Client: The target is an excisionase family DNA binding protein from Micrococcales.

Target sequence: MPAFTQSPPIISIPEAAARGYASEATLRRHIRAGRLPAIRIGHRIKLRVADLDAHVDAAGVSPVDSAISVIADHVDDLDEAHRARLSALLGGDAA

Starting antibody Fv: VH: EVQLVQSGAEVKKPGESLKISCKGSGYTFTDYAIHWVRQAPGQRLEWMGSIDTGDGETAYNQKFKDRFVFSLDTSVSTAYLQISSLKAEDTAVYYCARNGGVDFDYWGQGTTVTVSS VL: DIQMTQSPSSVSASVGDRVTITCSASQGIKYYLNWYQQKPGKAPKLLIYHADNLESGVPSRFSGSGSGTDFTLTISSLQPEDFATYYCQYFFYQIRTFGGGTKLEIK

This is the structural model for those sequences.
Amino acid sequence: MPAFTQSPPIISIPEAAARGYASEATLRRHIRAGRLPAIRIGHRIKLRVADLDAHVDAAGVSPVDSAISVIADHVDDLDEAHRARLSALLGGDAA
Amino acid sequence: EVQLVQSGAEVKKPGESLKISCKGSGYTFTDYAIHWVRQAPGQRLEWMGSIDTGDGETAYNQKFKDRFVFSLDTSVSTAYLQISSLKAEDTAVYYCARNGGVDFDYWGQGTTVTVSS
Amino acid sequence: DIQMTQSPSSVSASVGDRVTITCSASQGIKYYLNWYQQKPGKAPKLLIYHADNLESGVPSRFSGSGSGTDFTLTISSLQPEDFATYYCQYFFYQIRTFGGGTKLEIK
């Protein structure tokens, strides 16, 4: 019987980051710490979606914290327009 | 090839201290936590705790929070276990093992510690 | 506190036998369980991770099964090099807990 009724249960670290679970650096840090289990497939480390979901719940990771982590991982890629947008959003605190 | 090489056997008296080293090679040391596991003669494996090699954050089994200190020197890809105020019951083999998402896929050879008068 | 109970504590078997070793958790642990082999005077060796994933380089005669509270390691046809002590290990976050071990001896 085909398994087409199941979602992809195992994804790469870049794909998990693209889905918004956390930045790649944060995912690798949690894997390294032994907090987020991973699976070896070939020479690659991949993640079960079930473990990612459980990790988000148990770690108390918020969508905001995840977004901040993604920005931090790519801080060198921020151009002037990106920085202006962030400053405008954060300037609401001072106002 | 991935290797974890530990310092040699130690014979100590009660009250002394020791420091066991665990040097990783053949991989990026800071991508894998180091865990410490103890095995007293004839006994089960006992998890002592871990240290995150990227930031030095530690987690200790509550049993080992008092006299046992994990540390790192990442410039030489080495983790350390320091045991102070040694007791006879600290006689055991002490292993280091790495974790990068698949538990303990590589272990050090073990360091035999004997504490006796 | 999750307790891991292995059974039997020892088993005698002959080369060619099929051997089954069990590990029970005091609470449900999903598939967060590994199996290790340890020979006398040697460090443990990872056999099975996450209940049923065979580690690279481990012979296919080893298999793991189970989820929740009851887990099994099976050796389908014993070889002389398989006489060792086998440990299950629960993990959650950084925390690891080993079972008491099962010593597999030659009959």

Consultant: All structures and binding outcomes here are computed predictions, not measurements.

Client: Numbering each chain sequentially, is heavy-chain G101E better, worse or the same for binding?

Consultant: Better, by prediction, so it becomes the baseline. Gly101, in CDR-H3, makes a backbone hydrogen bond to target Ala38. Glutamate instead packs against target Ile31 and Ile45 and forms a salt bridge with target Arg32. Heavy-chain Tyr32 and Asn99 also engage that arginine, while some contacts disappear, including the salt bridges of heavy-chain Asp52 and Asp105. Glutamate probably suits the site by offering both carbons for packing and a negative tip.

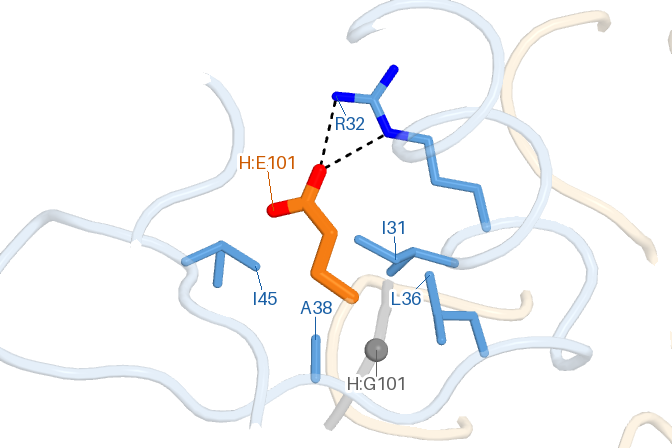
Heavy-chain G101E near target Ile31, Arg32 and Ile45, with the old side chain gray, the new one orange and target residues blue. Here and below, any dashes link polar atoms that lie close in one sampled model; a bond that most other predictions lack is treated as absent in the text.

Client: Is heavy-chain N99L worse at binding than the baseline?

Consultant: Yes, the prediction is far worse. Asn99, in CDR-H3, hydrogen-bonds to the backbone of target Ile31 and rests against target Arg32. Leucine is similar in size but its side chain cannot make that bond, which may be the problem. The variant has no reliable modelled complex, so its contacts are unknown.

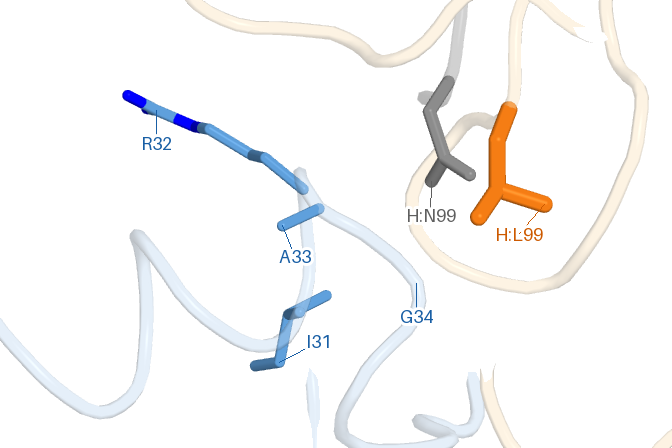
Heavy-chain N99L beside target Ile31 and Arg32.

Client: Is light-chain Y31T/Y32T/Y93N bad news for binding?

Consultant: Yes, very bad news in the predictions. In CDR-L1, Tyr31 and Tyr32 both pack against and hydrogen-bond to target Asp51, and Tyr31 also meets target Arg48. Tyr93, in CDR-L3, lies against target Arg35 and Ala58 and bonds to the backbone of Ala54. The shorter replacements probably lack the reach and surface, but their placement is uncertain and no single mutation can be blamed.

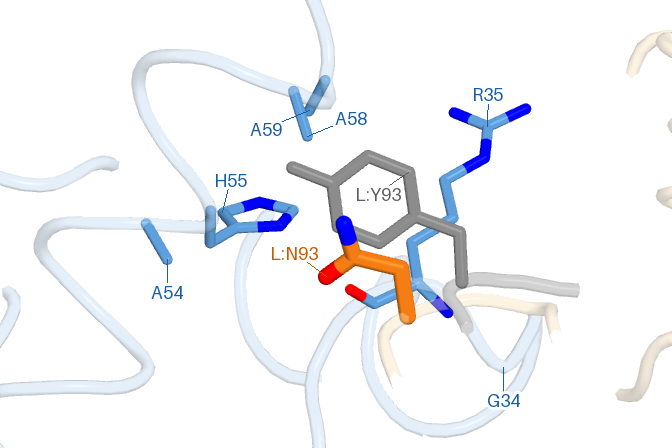
Light-chain Y93N near target Arg35, Ala54 and Ala58.

Client: Could heavy-chain Y32V/E101G/V102F weaken the interaction?

Consultant: Yes, it likely weakens it greatly, and no dependable binding arrangement emerges. It removes the Tyr32 ring and the Glu101 charge from target Arg32, and puts a bulky ring where Val102 meets target Ile39 and Arg40. This step cannot separate those effects.

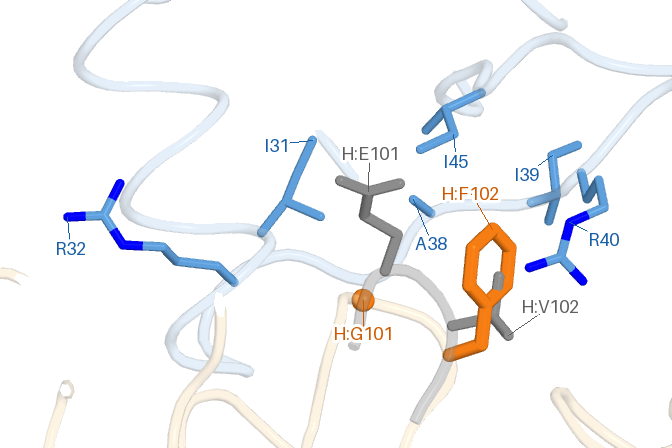
Heavy-chain E101G/V102F near target Arg32, Ile39, Arg40 and Ile45.

Client: How does heavy-chain V102I alone compare with the baseline?

Consultant: Predicted binding is better, and we keep it. At this CDR-H3 position, valine touches target Ile39 and Arg40, whereas isoleucine packs against Ala38, Ile39 and Ile45. Its extra carbon seems to fill this hydrophobic patch more fully.

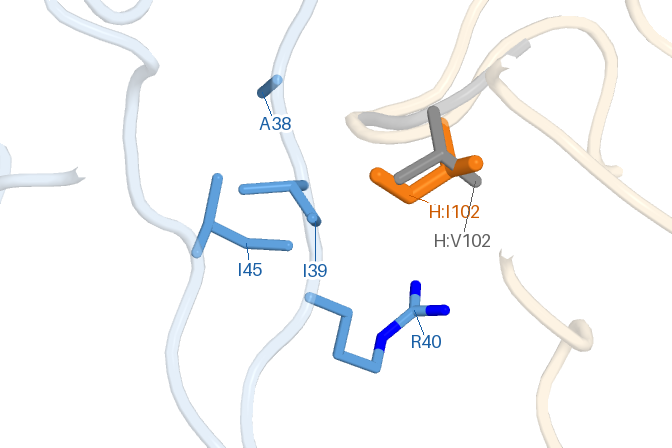
Heavy-chain V102I among target Ala38, Ile39, Arg40 and Ile45.

Client: Is heavy-chain D31W/D55T with light-chain N53Y worse at binding?

Consultant: No, it is predicted to be better, and all three mutations join the baseline. Heavy-chain Asp31, in CDR-H1, has a salt bridge with target Arg32, which tryptophan only grazes. Heavy-chain position 55, in CDR-H2, makes no lasting contact either way. Light-chain position 53, in CDR-L2, packs against target Ile39 before and after. Tyrosine may cover that isoleucine better, but the contacts do not establish where the gain comes from.

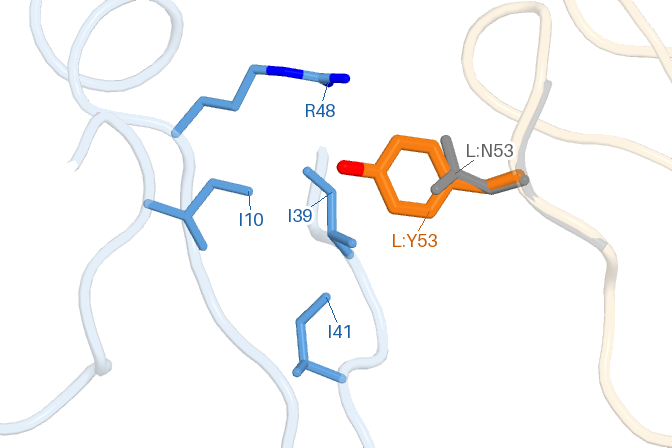
Light-chain N53Y near target Ile39 and Arg48.

Client: Is reverting with heavy-chain W31D bad news?

Consultant: Neither good nor bad, according to the prediction. Aspartate now just brushes target Arg32, as tryptophan does, and its earlier salt bridge does not return. Tryptophan therefore seems unnecessary for the previous gain, though it stays in the baseline.

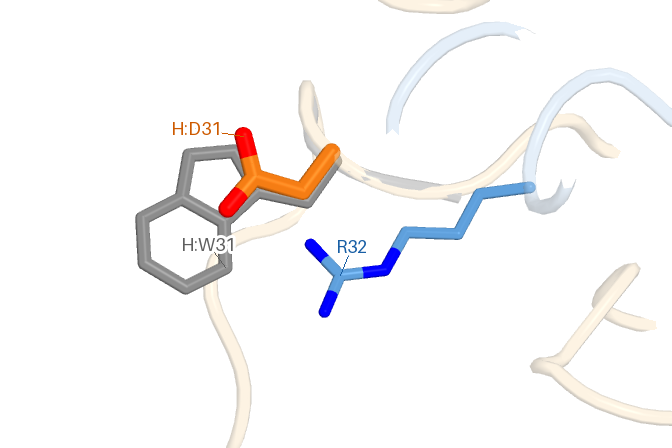
Heavy-chain W31D beside target Arg32.

Client: Could heavy-chain E57D weaken the interaction?

Consultant: Unlikely; it should stay similar. Glu57, in CDR-H2, forms a salt bridge with target Arg35, while the shorter aspartate holds no consistent contact. That bridge appears to contribute little, as is common when charges are exposed to water. Glu57 stays.

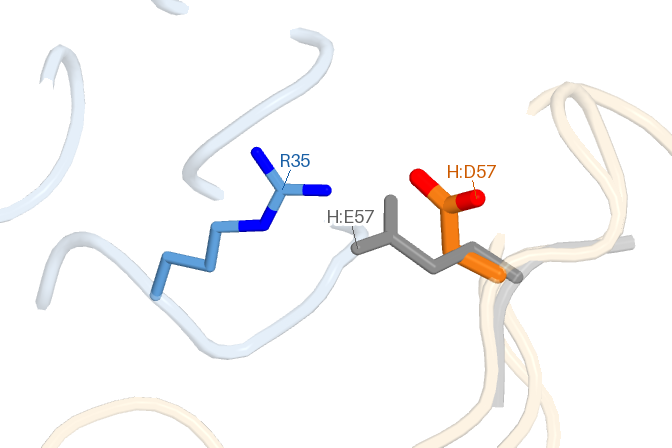
Heavy-chain E57D near target Arg35.

Client: Is light-chain H50W better, worse or the same?

Consultant: Far worse, as modelled. His50, in CDR-L2, packs against target Pro37 and Ala38 and hydrogen-bonds to target Arg48. Tryptophan keeps that packing and extends it to Ile39 and Arg48, but loses the bond. Histidine has a ring nitrogen that can accept a hydrogen bond from arginine, and tryptophan does not. That loss, or the added bulk, probably outweighs the wider contact.

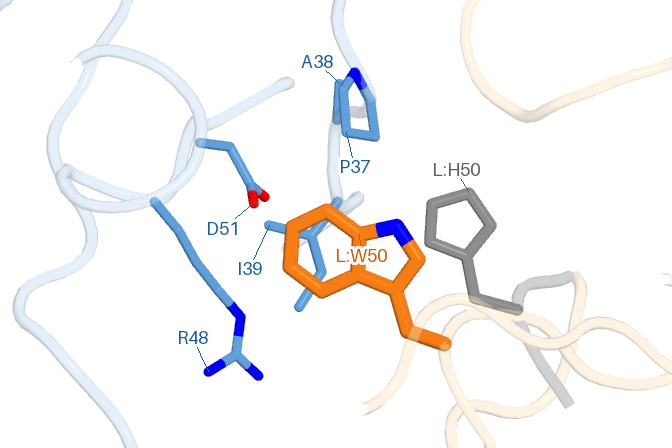
Light-chain H50W among target Pro37, Ala38, Ile39 and Arg48.

Client: Does heavy-chain E101G on its own bind worse than the baseline?

Consultant: Yes, far worse by prediction, with no trustworthy complex to inspect. Glycine has no side chain to pack against target Ile31 and Ile45 or pair with target Arg32, and it may also loosen the loop. This agrees with the first step: the glutamate matters.

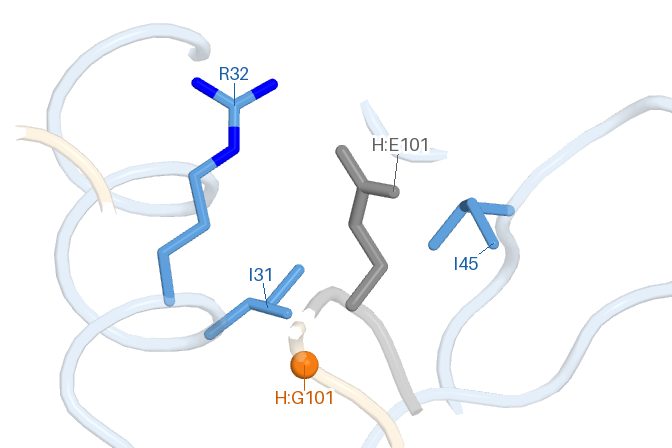
Heavy-chain E101G laid onto the earlier design's pose, with target Ile31, Arg32 and Ile45.

Client: Is heavy-chain Y32R bad news for binding?

Consultant: Yes, it is expected to be bad news. This CDR-H1 tyrosine packs against target Arg32, and the mutation replaces its ring with a positive charge close to another positive charge. Elsewhere, light-chain Arg96 gains a hydrogen bond to the backbone of target Gly34, but light-chain Glu55 loses its salt bridge with target Arg40. Lost packing and repulsion may both contribute.

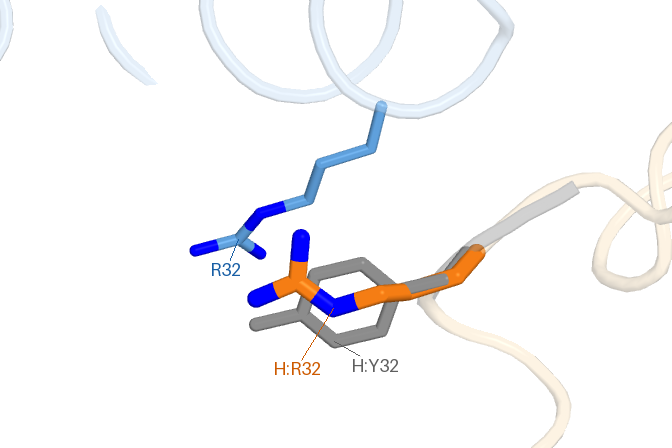
Heavy-chain Y32R beside target Arg32.

Client: Could heavy-chain Y32V, which adds no charge, weaken the interaction?

Consultant: Yes, it likely weakens it a great deal. Valine hardly reaches target Arg32. Heavy-chain Asn99 picks up contact with target Ala33, while heavy-chain Glu57 loses its bridge to target Arg35. Both replacements suggest that the tyrosine ring itself is valuable, since aromatic faces pair well with arginine. The contacts do not settle why valine fares worse than arginine. Tyr32 stays.

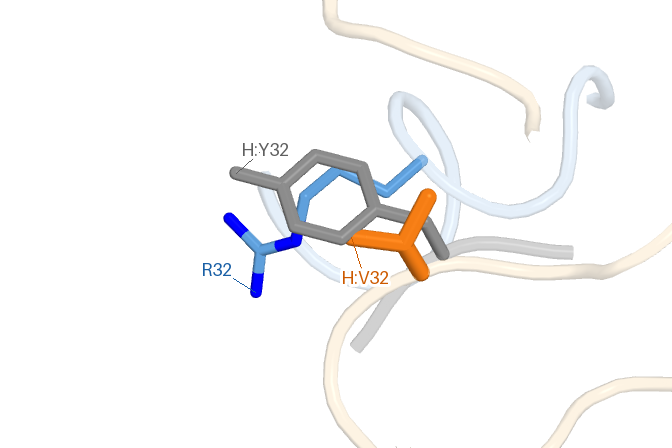
Heavy-chain Y32V beside target Arg32.

Client: Where does heavy-chain T53Y/E57D with light-chain Y53N stand against the baseline?

Consultant: Predicted binding is about the same, so the baseline holds. Heavy-chain position 53, in CDR-H2, has no stable contact with either side chain, and this time Asp57 keeps the bridge to target Arg35. Light-chain Asn53 gives up the packing on target Ile39 and only skims target Arg48. Meanwhile, heavy-chain Asp52 and Thr55 gain contacts with target Ala33 and Arg29, respectively. Gains may offset losses, or all may be minor.

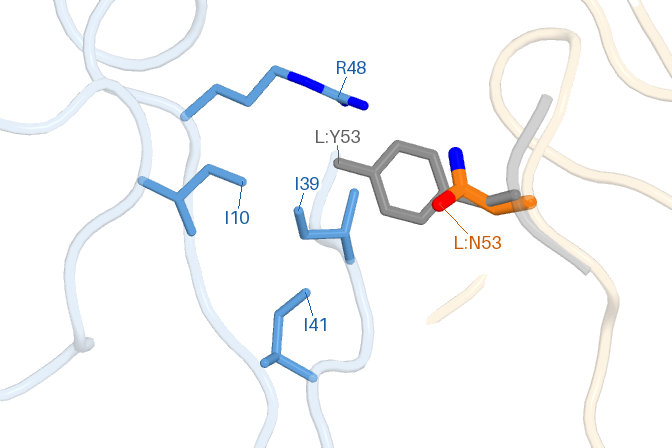
Light-chain Y53N near target Ile39 and Arg48.

Client: Is light-chain S56M worse at binding?

Consultant: No, the two are predicted to be comparable. Serine and methionine both make only glancing contact with target Arg40, so the longer hydrophobic side chain apparently finds nothing to fill at this end of CDR-L2. The bridge from heavy-chain Glu57 to target Arg35 disappears, again without evident cost. Ser56 stays.

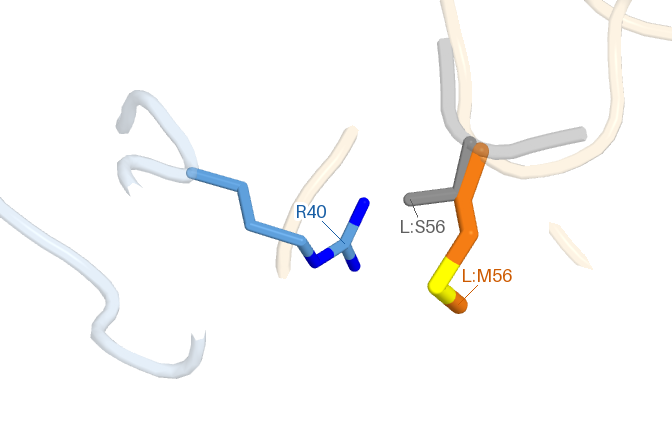
Light-chain S56M near target Arg40.

Client: Is heavy-chain T30R/E57D with light-chain Y53N bad news?

Consultant: Neither good nor bad, as computed, and we do not adopt it. Heavy-chain position 30 makes no persistent contact as threonine or arginine, and Asp57 lacks the bridge to target Arg35. Light-chain Asn53 only brushes target Ile39 and Arg48. Light-chain Tyr53 has now been removed in two combinations without a clear penalty, so it cannot confidently be credited for the earlier gain.

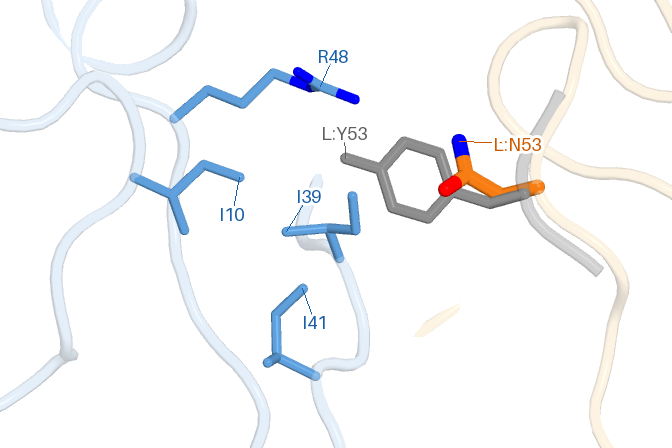
Light-chain Y53N with target Ile39, Ile41 and Arg48.

Client: Which design is best overall?

Consultant: The one carrying heavy-chain D31W/D55T/G101E/V102I and light-chain N53Y. It is predicted to bind far better than the start, with a confidently modelled interface.

Its sequence is: VH: EVQLVQSGAEVKKPGESLKISCKGSGYTFTWYAIHWVRQAPGQRLEWMGSIDTGTGETAYNQKFKDRFVFSLDTSVSTAYLQISSLKAEDTAVYYCARNGEIDFDYWGQGTTVTVSS VL: DIQMTQSPSSVSASVGDRVTITCSASQGIKYYLNWYQQKPGKAPKLLIYHADYLESGVPSRFSGSGSGTDFTLTISSLQPEDFATYYCQYFFYQIRTFGGGTKLEIK

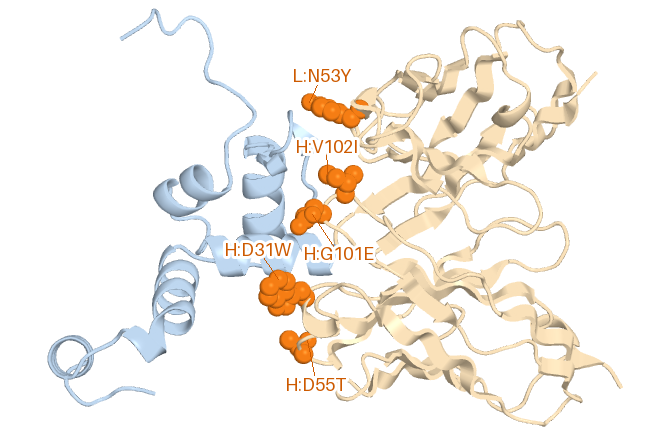
The final complex, with the target pale blue, the binder pale orange and side chains that differ from the start as orange spheres.

Client: What does this target want from a binder?

Consultant: The predictions favor surrounding the helix that bears target Ile31 and Arg32 with three heavy-chain side chains: an aromatic ring at 32, a hydrogen-bonding amide at 99 and glutamate at 101. Beside them, heavy-chain Ile102 supplies a branched hydrophobic side chain for target Ala38, Ile39 and Ile45.

On the light chain, they favor a compact hydrogen-bond acceptor, His50, facing target Arg48. They also favor keeping Tyr31 and Tyr32 at target Asp51 and Tyr93 near target Ala59, although those tyrosines are tested only together. Heavy-chain positions 30, 31, 53 and 57 and light-chain 53 and 56 appear tolerant of the mutations tried.

The changes they disfavor are a small or positive side chain at heavy-chain 32, leucine at heavy-chain 99, glycine at heavy-chain 101, tryptophan at light-chain 50, and shortening those three light-chain tyrosines at once.